The target was a response regulatory domain-containing protein from Paracoccaceae.

Target sequence: MEDAGLGADIGTLIIVENFVEADDLRDAFERFHLGPVVHIRSVEHAQAILAETRHRPQLVVLGVTPDADTAQDLLMEQHLRGARILVLNGPPPEVEPLGIAHLSRPYAEDDLNRAIRQLMS

Starting nanobody, numbered sequentially along the chain: EVQLVESGGGVVQPGGSLRLSCAASGSTSSIAAMAWYRQAPGKQRELVALILSSGRTNSADSVKGRFTISRVNAKDTVYLQMNSLRPEDTALYYCYMLQRRLSGWPDYWGQGTLVTVSS

All structures and binding outcomes were computational predictions, and none had experimental support.

The first variant, p.Leu98Phe/p.Arg100Ser, altered CDR3, where Leu98 had rested against target Met76 and Pro97, and Arg100 had contacted and hydrogen-bonded to target Gln72. Predictions suggested that the pair may render the binder less potent than the starting design. No reliable pose emerged. Crowding by the aromatic ring or loss of the arginine contacts could have been responsible.

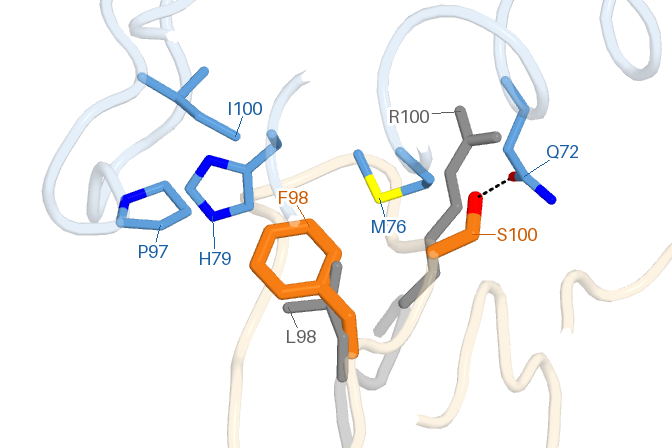
p.Leu98Phe/p.Arg100Ser near target Gln72, Met76 and Pro97, with old side chains in gray, new ones in orange and target residues in blue. These views use one predicted model apiece and draw its polar contacts as dashes; the text goes by what most predictions agree on, which may be fewer bonds.

The mutation p.Leu52Phe replaced a CDR2 leucine that lay against target Asp73. In its presence, predicted binding appeared essentially unaffected, and the starting design was kept. Phe52 met target Met76 and Glu77, while binder Ser54 lost its hydrogen bond to target Asp73 and binder Leu50 lost contact with target Glu77. The gains and losses probably offset each other.

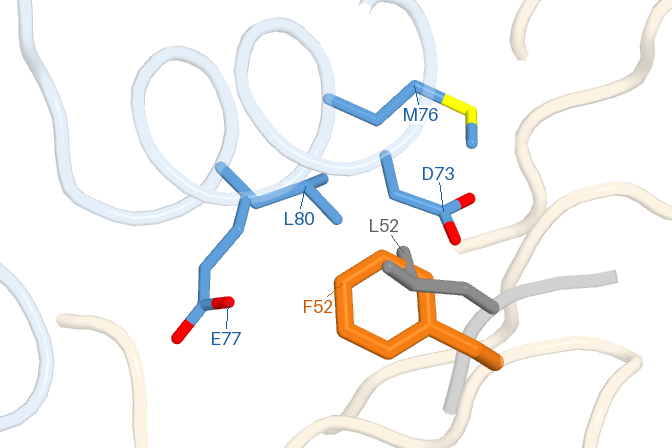
p.Leu52Phe with target Asp73, Met76, Glu77 and Leu80.

In p.Ser59Thr/p.Gly104Thr, the original CDR2 serine had only grazed target Arg81, and the CDR3 glycine target Pro93 and Val95. This variant was predicted to bind far less tightly than the best design so far, and its position on the target was uncertain. Such marginal contacts did not explain the drop, although either β-branched threonine might have strained the local backbone.

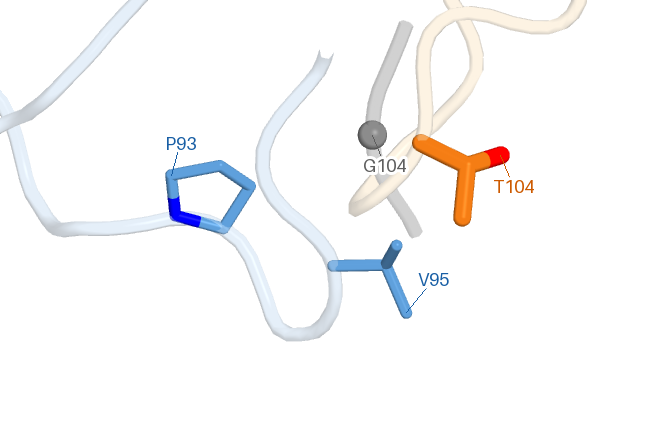
p.Gly104Thr with target Pro93 and Val95.

The mutation p.Ser103Tyr affected a CDR3 residue whose backbone hydrogen-bonded to that of target Glu94 and Val95. By prediction, it may leave the binder about equally potent, and it was not retained. Tyr103 preserved both bonds and leaned on target Glu94, while binder Trp105 exchanged contact with target Gln72 for Ile100. The position seemed to contribute mainly through its backbone.

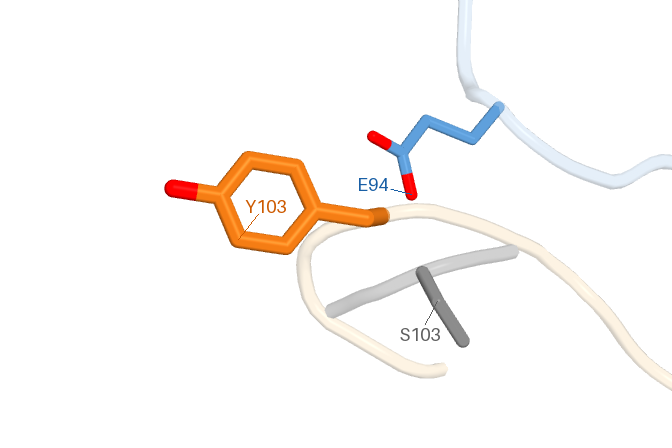
p.Ser103Tyr with target Glu94.

The CDR3 tryptophan replaced in p.Trp105Glu had packed against target Gln72, Met76, Glu96 and Pro97 and formed a backbone hydrogen bond with target Val95. With glutamate there, modelled binding appeared diminished, and no dependable complex was obtained. A smaller, charged side chain probably could not cover the nonpolar surface of target Met76 and Pro97, and may have been repelled by target Glu96.

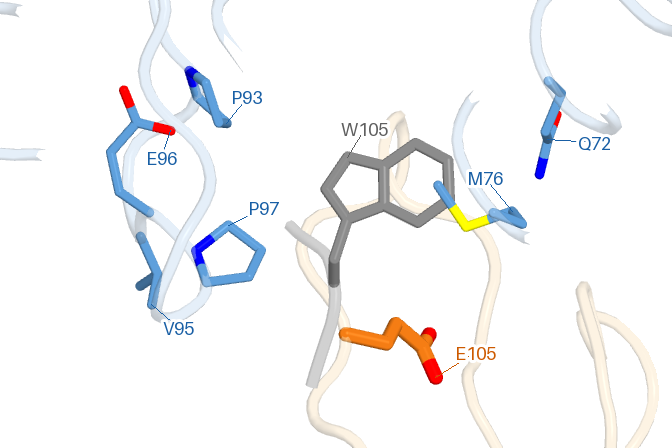
p.Trp105Glu with target Gln72, Met76, Val95, Glu96 and Pro97.

The variant p.Leu98Tyr/p.Trp105Leu changed two CDR3 residues that had both touched target Met76 and Pro97. It was expected to bind much less tightly than the best design so far and could not be placed with confidence. Leucine may have been too small to substitute for the indole, or tyrosine too bulky for position 98; their effects were not separated.

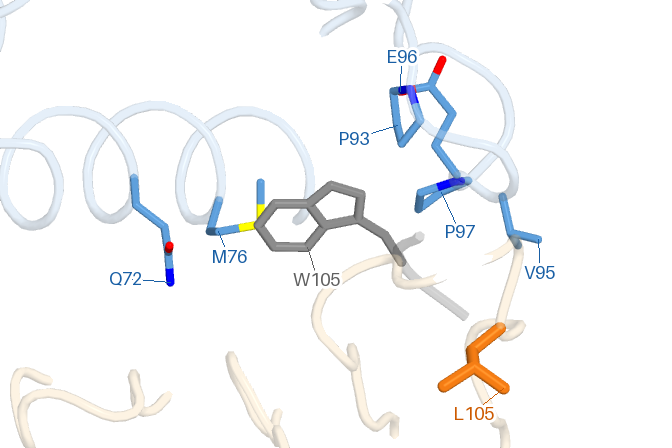
p.Trp105Leu, overlaid on the earlier design's pose, with target Gln72, Met76, Glu96 and Pro97.

In p.Asn58Glu/p.Gly104Asp, the CDR2 asparagine had hydrogen-bonded to target Glu77, and the glycine had skimmed target Pro93 and Val95. Together, the mutations left predicted potency roughly unchanged and were not adopted. Glu58 sat near the like charge of target Glu77, and Asp104 brushed target Val95. Hydrogen bonds from binder Arg100 to target Gln72 and binder Ser103 to target Val95 disappeared, but binder Lys64 was no longer close to the like-charged target Arg81, which perhaps compensated. Position 104 evidently did not strictly require glycine.

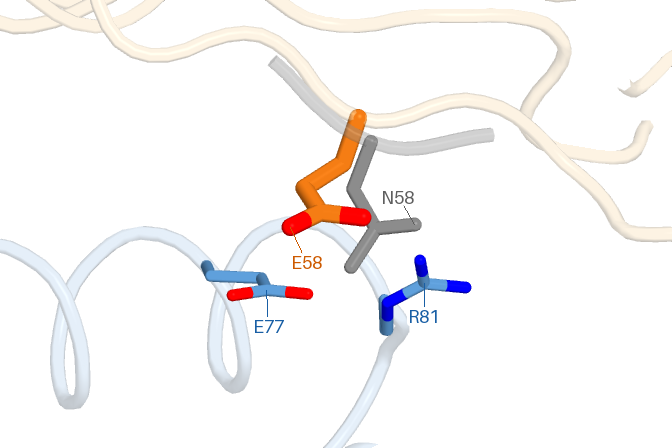
p.Asn58Glu with target Glu77 and Arg81.

The mutation p.Leu52His placed an imidazole where the CDR2 leucine had touched target Asp73. In its presence, computed binding appeared greatly diminished, with no trustworthy pose. Because phenylalanine had been tolerated, polarity was a likelier cause than ring size: histidine may have been poorly suited to burial near target Met76.

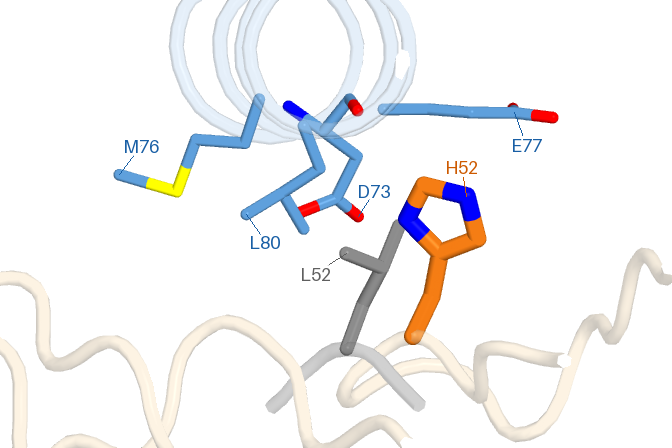
p.Leu52His with target Asp73, Met76, Glu77 and Leu80.

The variant p.Leu50Val/p.Leu52Glu replaced two CDR2 leucines, the first of which had packed against target Glu77 and Leu80, and the second against target Asp73. According to the prediction, it may well bind less tightly than the best design so far. Its binding mode was unresolved. Glu52 would have brought negative charge toward target Asp73 and Glu77, and the shorter Val50 might have fallen short of target Leu80.

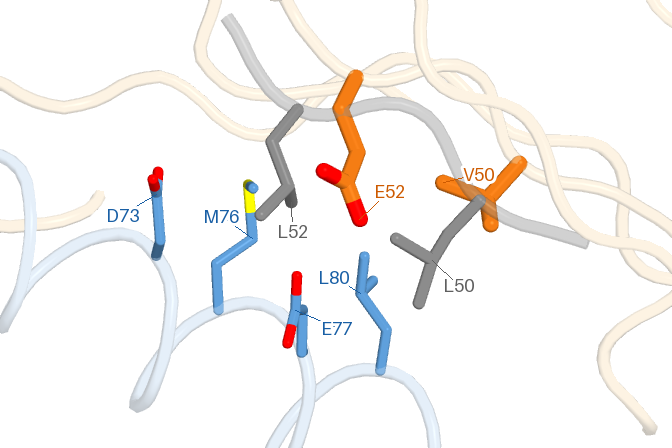
p.Leu50Val/p.Leu52Glu with target Asp73, Met76, Glu77 and Leu80.

The mutation p.Ser103Gly removed the side chain from the CDR3 residue that paired with the backbone of target Glu94 and Val95. The binder was predicted to remain about as potent, and serine was kept. Gly103 made both hydrogen bonds, supporting the inference from tyrosine that side-chain identity mattered little here.

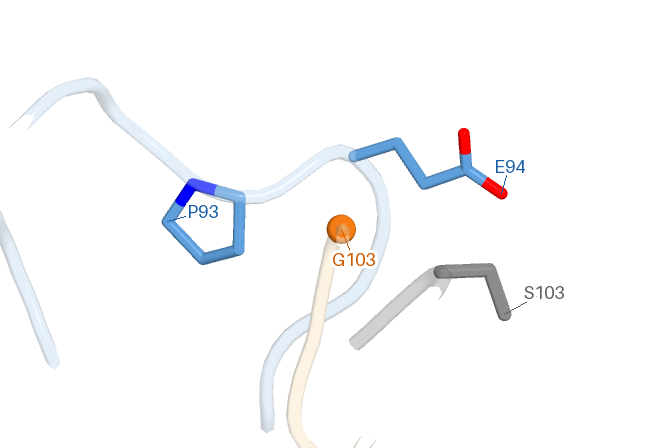
p.Ser103Gly with target Pro93 and Glu94.

In p.Ser53Leu, the original CDR2 serine had made only slight contact with target Gln72. Modelled binding appeared largely unaffected, and the mutation was not carried forward. Leu53 found no stable partner, and binder Trp105 lost contact with target Gln72. The added hydrophobic bulk apparently had no surface to cover.

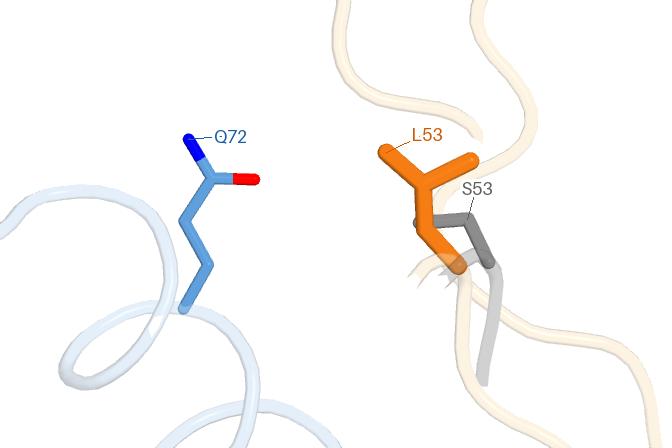
p.Ser53Leu with target Gln72.

The variant p.Arg100Leu/p.Asp107Ile removed two CDR3 charges: the arginine that hydrogen-bonded to target Gln72 and an aspartate at the fringe of target Pro97. It was expected to bind less tightly than the best design so far and yielded no credible pose. The arginine's hydrogen bond had been lost before without evident cost, so a disturbance of the loop by either nonpolar residue was also plausible.

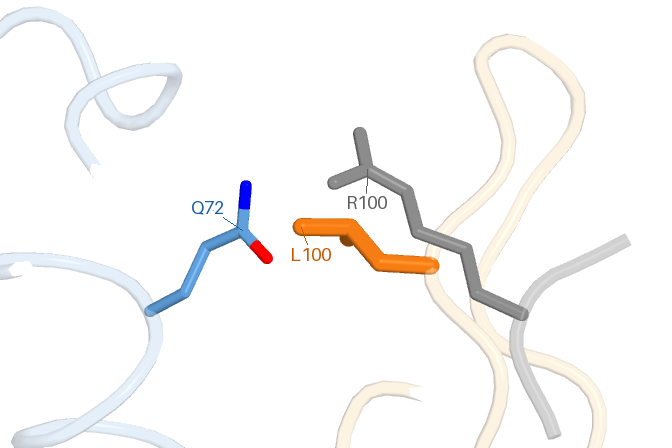
p.Arg100Leu with target Gln72.

The mutation p.Arg56Gln neutralized a CDR2 residue that had formed a salt bridge with target Glu77. Calculations indicated that it may leave potency about equal, and arginine was retained. Gln56 hydrogen-bonded to the same glutamate, suggesting that a neutral donor could serve as well as a positive charge.

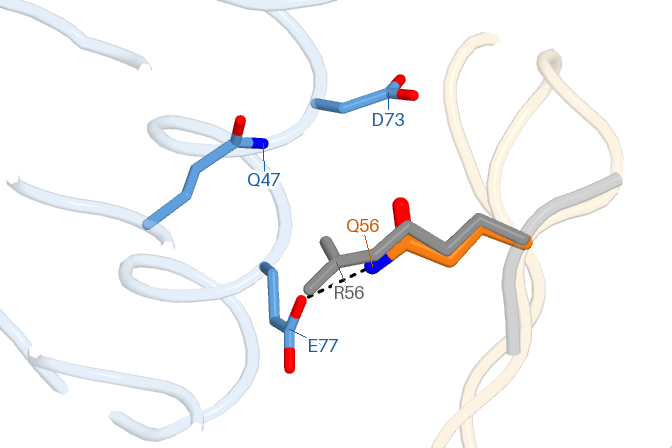
p.Arg56Gln with target Gln47, Asp73 and Glu77.

The CDR1 alanine replaced in p.Ala33Met had scarcely reached target Leu80. With methionine present, predicted binding appeared sharply diminished, and the complex could not be modelled reliably. The alanine probably occupied a tight space facing the target helix, where a long side chain would have held the surfaces apart.

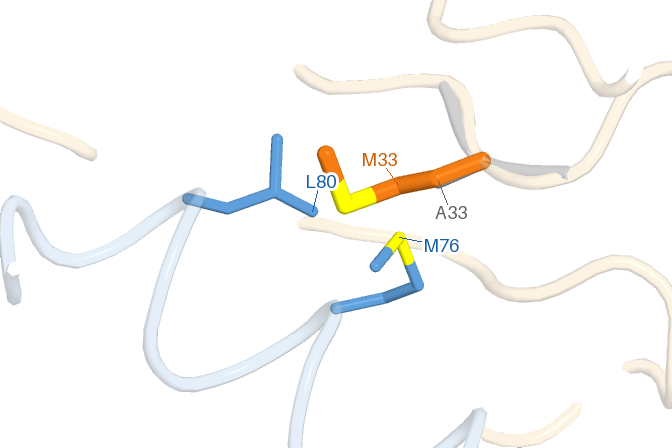
p.Ala33Met, overlaid on the earlier design's pose, with target Met76 and Leu80.

The mutation p.Leu98Trp enlarged the CDR3 residue lying against target Met76 and Pro97. Taken alone, it was predicted to give looser binding than the best design so far, and no convincing pose was found. Every aromatic tried here had accompanied a decline, and this single mutation pointed to limited room as the likely reason.

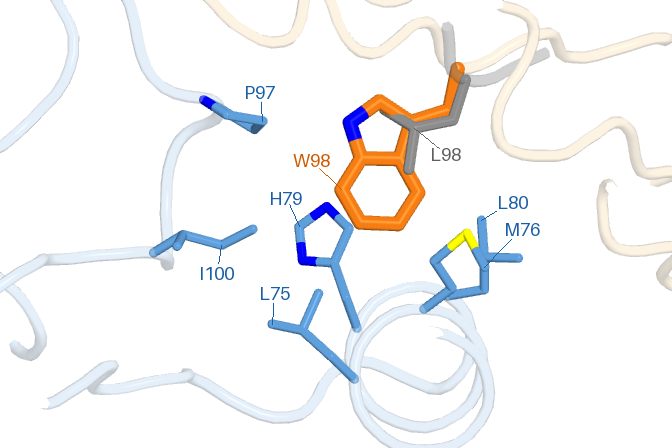
p.Leu98Trp with target Met76, His79, Leu80 and Pro97.

In p.Ala32Leu/p.Ser59Gly, the CDR1 alanine had lightly touched target Gln72, and the CDR2 serine target Arg81. The prediction was that the pair may render the binder more potent, and the variant became the best design so far. Leu32 packed against target Gln72 and Met76, while Gly59 remained peripheral. Binder Ser53 gained a hydrogen bond to target Gln72, and binder Trp105 traded target Gln72 for Ile100. Better coverage of the helix by leucine was a plausible explanation, although neither mutation was tested alone.

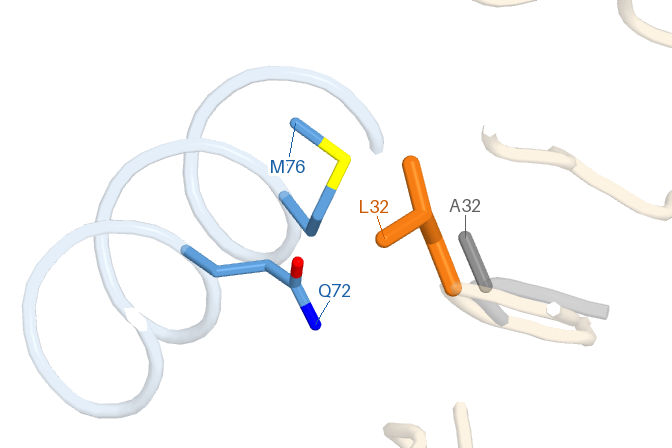
p.Ala32Leu with target Gln72 and Met76.

On this background, p.Leu50Thr/p.Asn58Tyr replaced the CDR2 leucine lying against target Glu77 and Leu80 and the asparagine that now hydrogen-bonded to target Glu77 and Arg81. Computed binding appeared strongly diminished, and no pose was well supported. Threonine may have weakened the nonpolar contact with target Leu80, or tyrosine may have fitted poorly between the charged target residues.

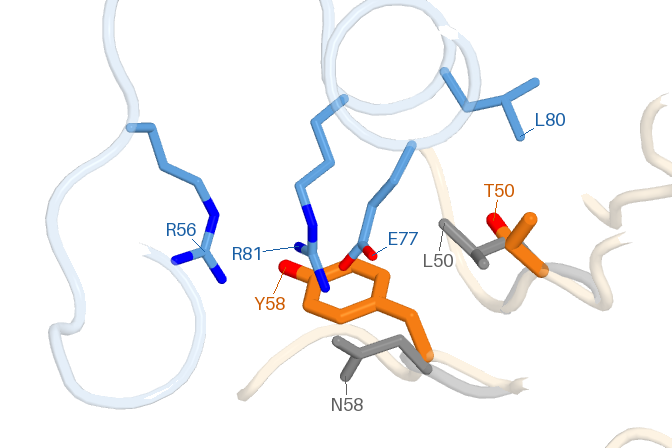
p.Leu50Thr/p.Asn58Tyr, overlaid on the earlier design's pose, with target Glu77, Leu80 and Arg81.

The mutation p.Asn58Asp put a charge on the same CDR2 residue, previously hydrogen-bonded to target Glu77 and Arg81. Taken alone, it was predicted to tighten binding relative to the best design so far, and it was carried forward. Asp58 formed a salt bridge with target Arg81. This apparently outweighed its proximity to target Glu77, the approach of binder Arg56 to target Arg81, and the loss of contact between binder Leu50 and target Glu77. The longer glutamate, tested earlier alongside another mutation, had made no such bridge.

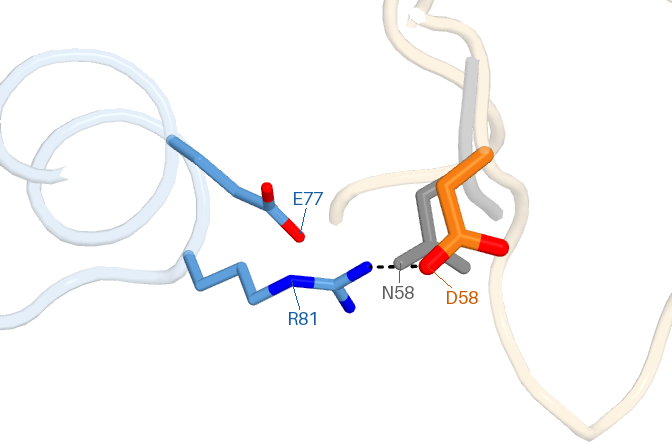
p.Asn58Asp with target Glu77 and Arg81.

The mutation p.Leu98Val shortened the CDR3 side chain that touched target Met76 and Pro97. Modelling suggested that it may render the binder more potent than the best design so far, and it was retained. Val98 kept only the contact with target Met76, but binder Ala33 and Leu52 now also reached that methionine, and binder Trp105 reached target Leu75. The smaller residue probably let its neighbours settle closer, consistent with the declines seen with aromatics.

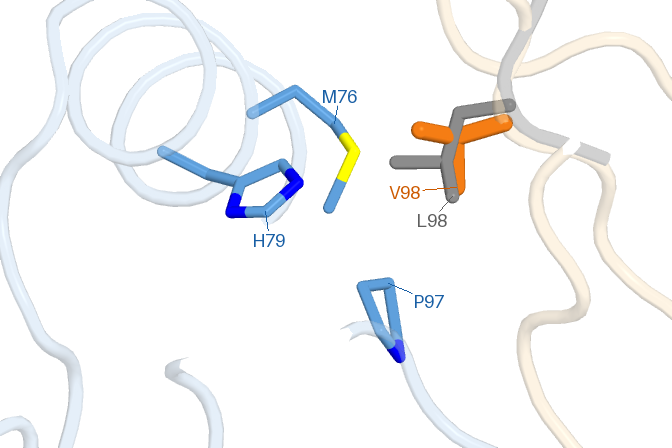
p.Leu98Val with target Met76, His79 and Pro97.

The best design overall carried p.Ala32Leu/p.Asn58Asp/p.Ser59Gly/p.Leu98Val. It had a confidently modelled interface and was predicted to bind far better than the starting nanobody.

Final sequence: EVQLVESGGGVVQPGGSLRLSCAASGSTSSILAMAWYRQAPGKQRELVALILSSGRTDGADSVKGRFTISRVNAKDTVYLQMNSLRPEDTALYYCYMVQRRLSGWPDYWGQGTLVTVSS

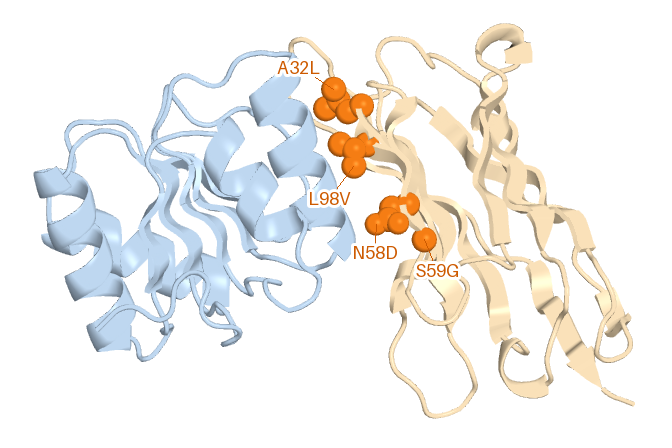
The final complex, with the target in pale blue, the binder in pale orange and side chains differing from the start as orange spheres.

Overall, the predictions favored a close nonpolar fit around target Met76 and Leu80. The methionine was enclosed by binder Leu32, Ala33, Leu52, Val98 and Trp105, and the leucine by binder Ala35, Leu50 and Tyr96, with binder Tyr37 hydrogen-bonding to its backbone. The preferred binder residues were small at 33, compact and aliphatic at 98, and hydrophobic at 52. Tryptophan was favored at 105, where it also covered target Leu75, Pro97, Ile100 and His102. Around this core, the models favored a hydrogen-bond donor at binder position 56 for target Glu77, a short acid at 58 for target Arg81, and backbone pairing with target Glu94 and Val95 that tolerated varied side chains at 103. They disfavored bulk at binder positions 33 and 98, histidine at 52 and glutamate at 105. Shortening binder Leu50, placing an acid at 52, replacing Arg100 and introducing threonine at 59 or 104 also appeared unfavorable, but were examined only in combination with other mutations.